Shaping a nanobody against a bacterial SRPBCC family protein

The surface this nanobody covers on its target, a bacterial SRPBCC family protein, is a helix with neighboring strands and loops, carrying many nonpolar side chains and a few charged ones.

The target sequence is: MATIRSHARVHRNADDVWKVIGDPTRIVQWFPGVTAVTVEDNIRTLTLAAGLPVFEEIVTLDNRMRRFQYRITGPLPVKYHLGTMDVIEDGEPGCLLMYSTEISPDPMAFVLDGVISEGIENLARMLNDHTEDER

The starting nanobody is: QVQLQESGGGLVQAGGSLRLSCAASGRTLSTYKFGWFRQAPGTEREFVAAIRWSSGSTYYADSVKGRFTISIDKAKNTVYLQMNSLKPEDTAVYYCAAPRESFLFDLDIYWGQGTQVTVSS

All structures and binding outcomes here are computational predictions, not measured results. Residues are numbered sequentially along each chain rather than by an antibody scheme. Changes are always in the binder, and each mutant is compared with the parent sequence, the best design so far.

What does R52D/P99Y/I109L do to the starting design? It is inferior by the score. In CDR2, R52 forms a salt bridge with target D113, which aspartate would be expected to repel. In CDR3, P99 and I109 both lie against target F110, where tyrosine may be too bulky. The mutant cannot be placed reliably, so these reasons remain inferences.

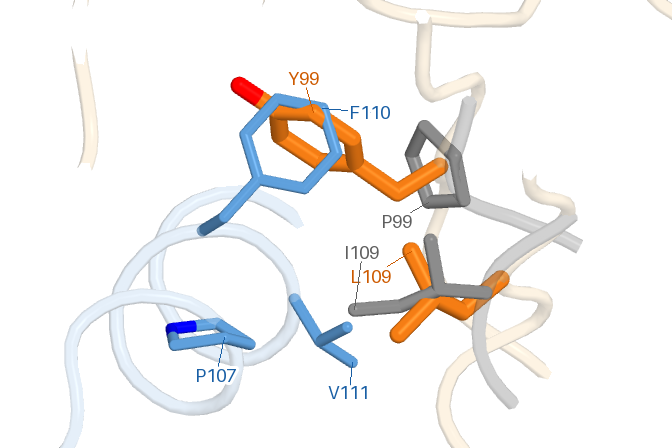
I109L and P99Y overlaid on the parent pose by target P107, F110 and V111, with old side chains gray, new ones orange and target residues blue. Only one of the repeated predictions is pictured each time, with dashes for its possible hydrogen bonds; the text goes by what most predictions agree on, which may be fewer bonds.

How about R52G/D106E? Predicted binding is weaker, with no dependable structure. Glycine cannot keep the salt bridge to target D113, while binder D106 in CDR3 has no steady contact to lose. The missing arginine is a plausible cause, though it is not isolated.

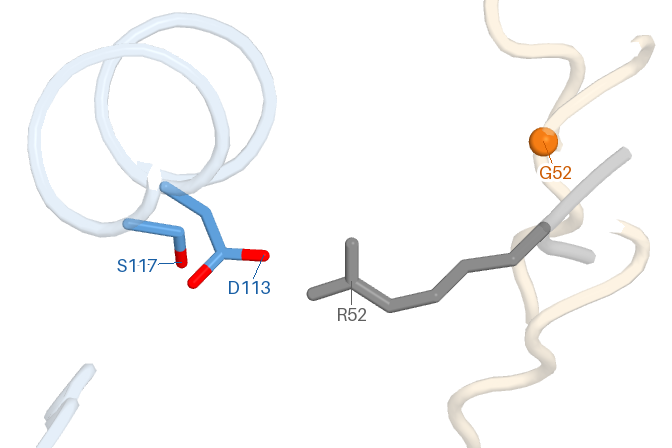
R52G near target D113 and S117.

What happens in CDR3 with L107T/I109K? The calculation disfavors it and leaves its position uncertain. Binder L107 rests on target L76 and V111, and binder I109 on target P107, F110 and V111. A small polar residue and a charged one probably suit this oily patch poorly.

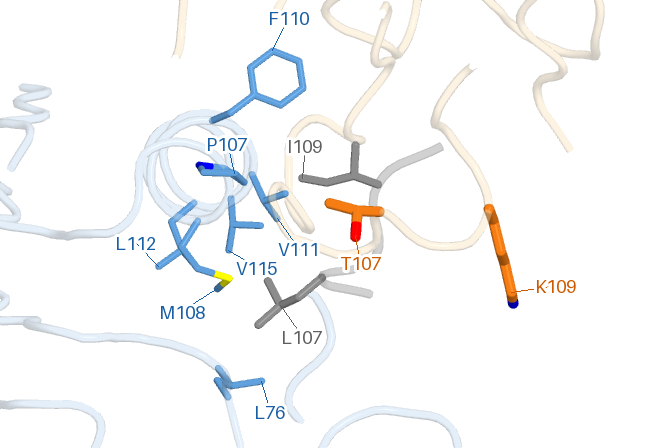
L107T/I109K overlaid on the parent pose near target L76, P107, F110 and V111.

Where does K33Q/P99A/L107I lead? It is computed to be unfavorable. In CDR1, K33 hydrogen-bonds to the backbone of target F110 and pairs with target D113. Glutamine removes that charge, while the other changes reshape nonpolar contacts. Without a trustworthy pose, the new contacts are unknown.

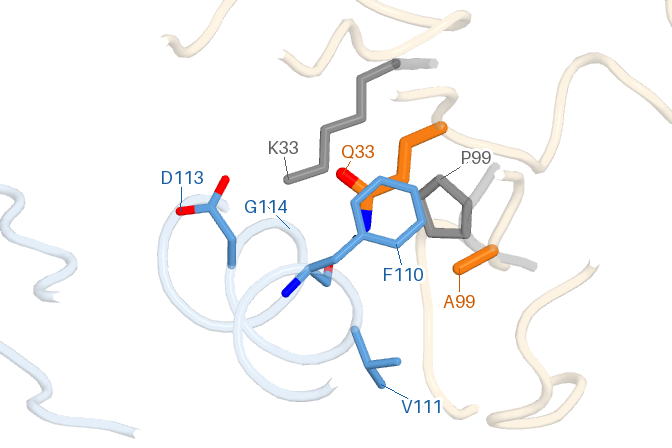
K33Q and P99A beside target F110, V111, D113 and G114.

And Y32K/L107E? This mutant is inferior by the score and has no settled placement. Lysine replaces a CDR1 ring lying against target G114, and glutamate would bring a charge to target L76 and V111. Taking a charged group out of water without a partner is costly, which may explain the result.

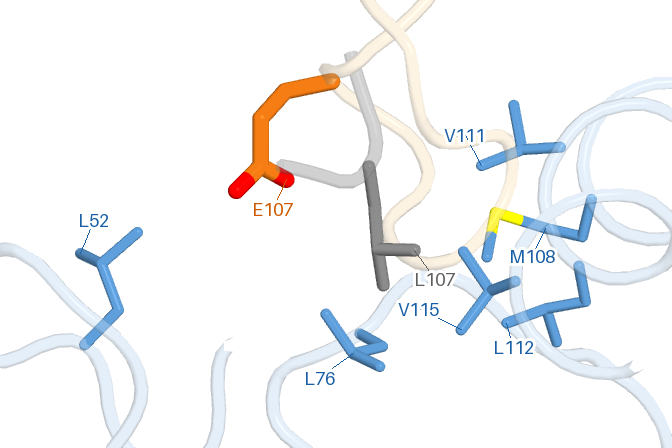
L107E overlaid on the parent pose among target L76, M108, V111 and L112.

How does F34D/F105L/I109P fare? Predicted binding weakens, and the pose is unresolved. In the parent sequence, F34 only grazes target F110, F105 meets target G33, and I109 covers the target helix. Aspartate might disturb the nanobody's own packing, and proline might bend CDR3.

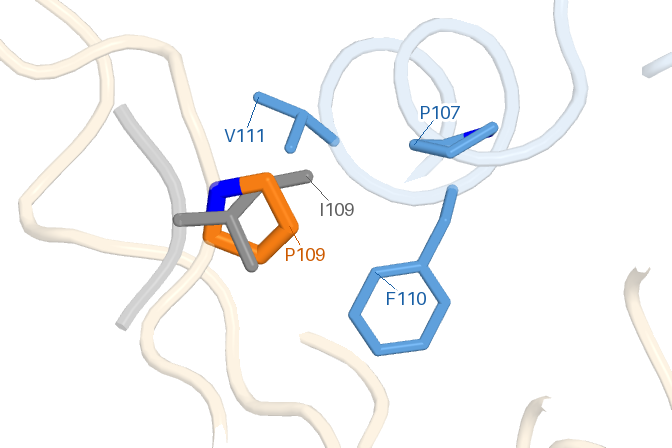
I109P with target P107, F110 and V111.

What should we expect of L107F/D108T? It is favored by the calculation and becomes the parent sequence. Binder F107 keeps the contacts with target L76 and V111 and also reaches target M108 and L112, suggesting that the ring fills this nonpolar space better. T108 gives up the aspartate's marginal contact with target V111, though removing the charge could matter too. Elsewhere, binder F105 gains target F31 and binder I109 loses target F110.

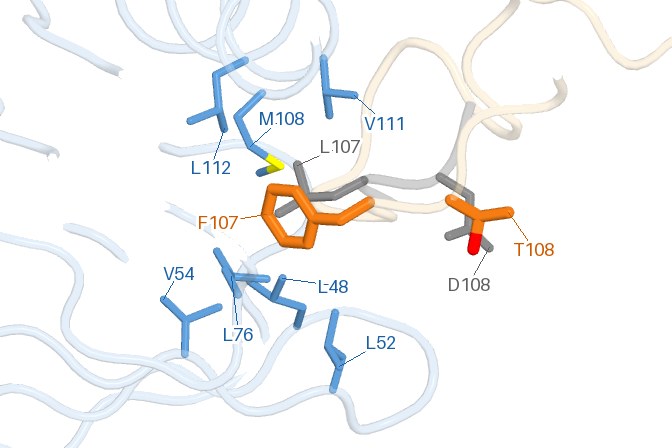
L107F/D108T near target L76, M108, V111 and L112.

Which way does S55G/P99V go? It is superior by the score, and both changes carry forward. Valine sits on target F110 as proline did, and position 55 in CDR2 has no lasting contact either way. Binder F107 trades target M108 for L48, while binder K33 loses its salt bridge and A97 its contact with target F110. These contacts do not clearly explain the gain.

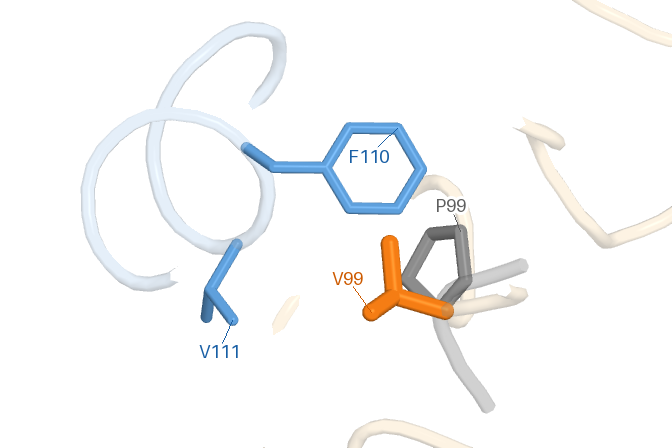
P99V beside target F110 and V111.

What follows from V99D/I109Q? Predicted binding is far weaker, and no reliable complex emerges. Binder V99 covers target F110, and binder I109 covers target P107 and V111. Those hydrocarbon side chains offer an acid or an amide no hydrogen bonds, a likely source of the penalty.

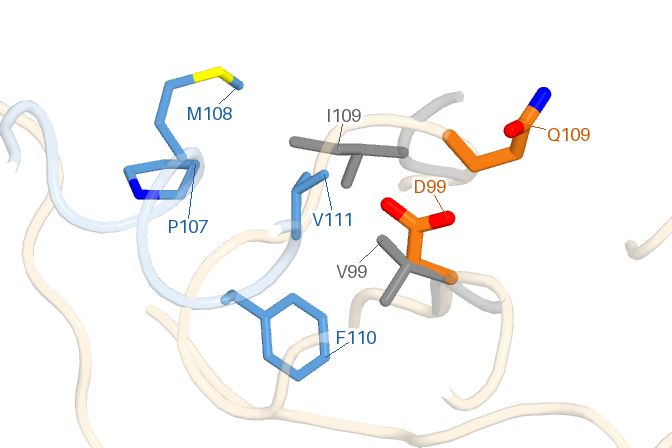
V99D/I109Q overlaid on the parent pose by target P107, M108, F110 and V111.

What if the replacements are nonpolar, as in V99W/L104V/I109F? The calculation strongly disfavors them and cannot place the mutant with confidence. Large rings at 99 and 109 may crowd the target helix, while valine shortens the CDR3 side chain that meets target P32. Nonpolar character alone appears insufficient.

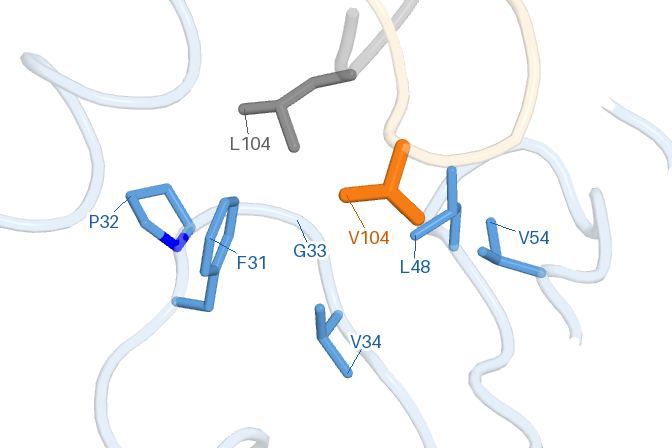
L104V overlaid on the parent pose near target F31, P32 and G33.

How does A98H/S102F in CDR3 compare? It is inferior by the score. Position 98 only brushes target F110, before and after. Binder S102 hydrogen-bonds to target E118, whereas F102 leans on target V115. That exchange, or the histidine's bulk, may outweigh the gains elsewhere: binder Y32 bonds to the backbone of target G114, and binder K33 recovers its salt bridge.

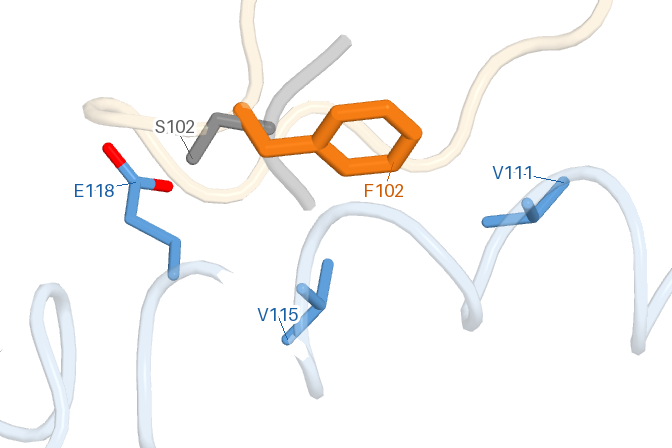
S102F with target V111, V115 and E118.

What about L104I/I109G? It is computed to be highly unfavorable, with no credible pose. Isoleucine shifts the branching of the side chain against target P32, and glycine removes the one against target P107 and V111. The removal seems the larger disturbance, but the pair is only tested together.

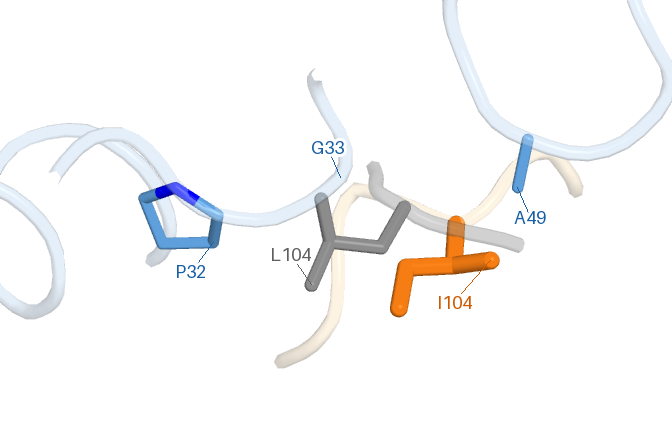
L104I near target P32, G33 and A49.

What comes of shrinking consecutive CDR3 residues with L104A/F105A/D106G? Predicted binding is far stronger, and this mutant becomes the parent sequence. Where L104 met target P32, A104 lies on target G33 and forms a backbone-to-backbone hydrogen bond with target A50. A105 and G106 make only glancing contact. Binder F103 gains target V54, and binder K33 bonds to the backbones of target V111 and D113, although binder F107 leaves V111. Smaller side chains and a flexible glycine may together let the loop settle closer.

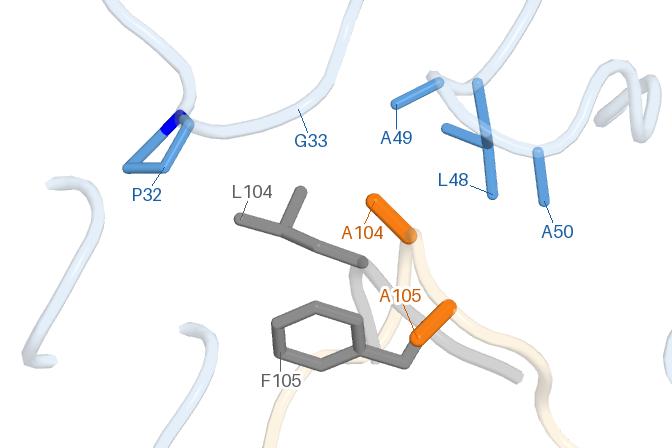
L104A and F105A by target P32, G33, L48, A49 and A50.

Where does A98V/F107M stand? It is far inferior by the score. Binder F107 now rests on target L52, P75 and L76, whereas methionine meets target L76 and V111. Binder F103 also loses target V54, L76 and V111 while gaining F31. The ring at 107 may help seat F103, though V98, still only skimming target F110, could also shift the loop.

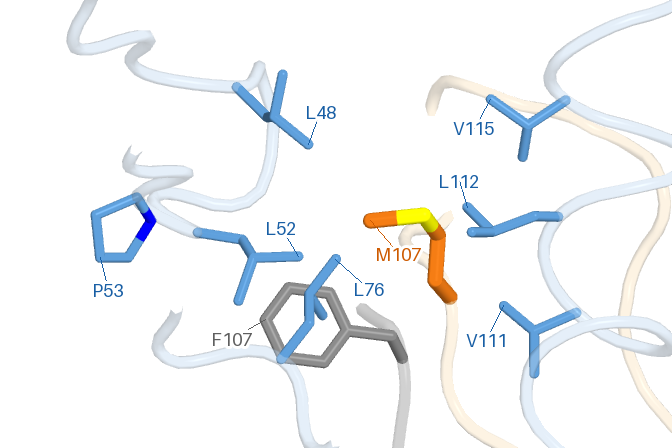
F107M among target L48, L52, L76 and V111.

What is the effect of V99A/F103L/A104S? The calculation disfavors it. A99 keeps target F110 but loses V111. Binder F103 nestles among target L48, V54, L76, V111, L112 and V115, while leucine reaches only target F31, L48 and V115. S104 lacks the backbone bond to target A50. Looser packing at any of these positions could account for the decline.

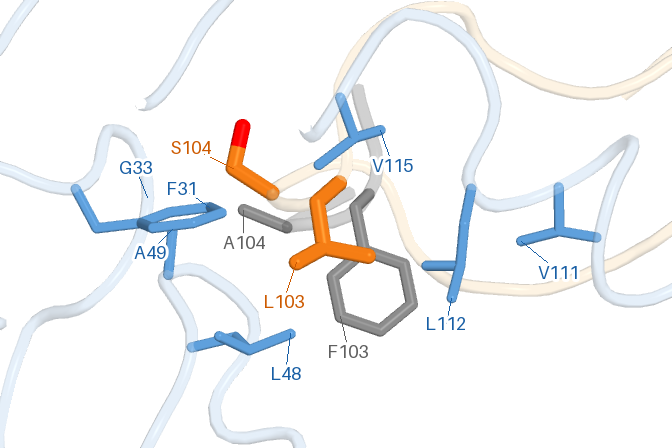
F103L and A104S near target F31, G33, L48 and V115.

And how does R52S/F103S turn out? Predicted binding is much weaker. S103 makes a backbone hydrogen bond to target E118 but abandons the ring's nonpolar contacts. Binder K33 loses its bonds to target V111 and D113, and binder A104 leaves target G33. Since R52 now only grazes target D113 and G114, the lost ring is the likelier cause.

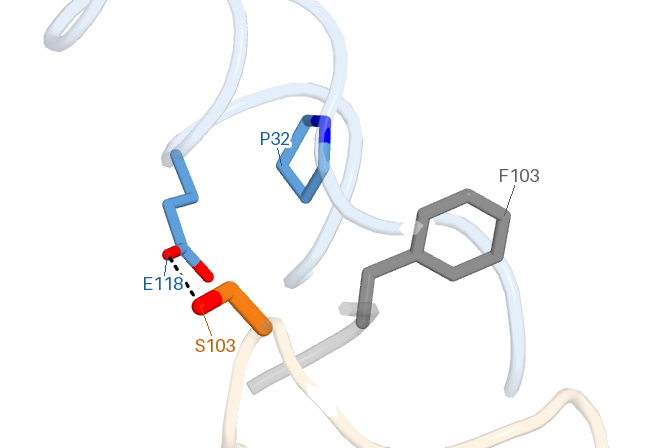
F103S with target P32 and E118, the parent binder overlaid on the mutant's pose.

The best design overall carries S55G/P99V/L104A/F105A/D106G/L107F/D108T. It is far superior to the start by the score, and its predicted interface is moderately confident.

Its sequence is: QVQLQESGGGLVQAGGSLRLSCAASGRTLSTYKFGWFRQAPGTEREFVAAIRWSGGSTYYADSVKGRFTISIDKAKNTVYLQMNSLKPEDTAVYYCAAVRESFAAGFTIYWGQGTQVTVSS

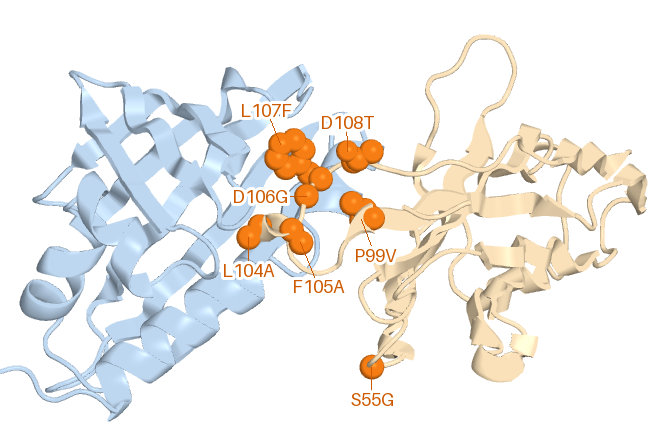
The final complex, with the target pale blue, the binder pale orange and side chains that differ from the start as orange spheres.

So what does this target want from a binder? The predictions favor aromatic rings at binder 103 and 107, against the nonpolar patch around target L76, and medium aliphatic side chains at 99 and 109, against target P107, F110 and V111. They favor small residues at binder 104 to 106 as a group, with the backbone bonding to target A50, and keeping lysine at 33 to bond with the target backbone. The framework contacts, never varied here, complete the modelled interface: binder F37, F47 and W111 gather around target D106 and P107, and binder E44 pairs with target K79.

The predictions disfavor mutants that put charged or polar side chains at 99, 107 or 109, large rings at 99, or glycine or proline at 109, as well as those that give up either ring at 103 and 107. Because every mutant combines changes, each of these preferences is an inference about a position in the company of others.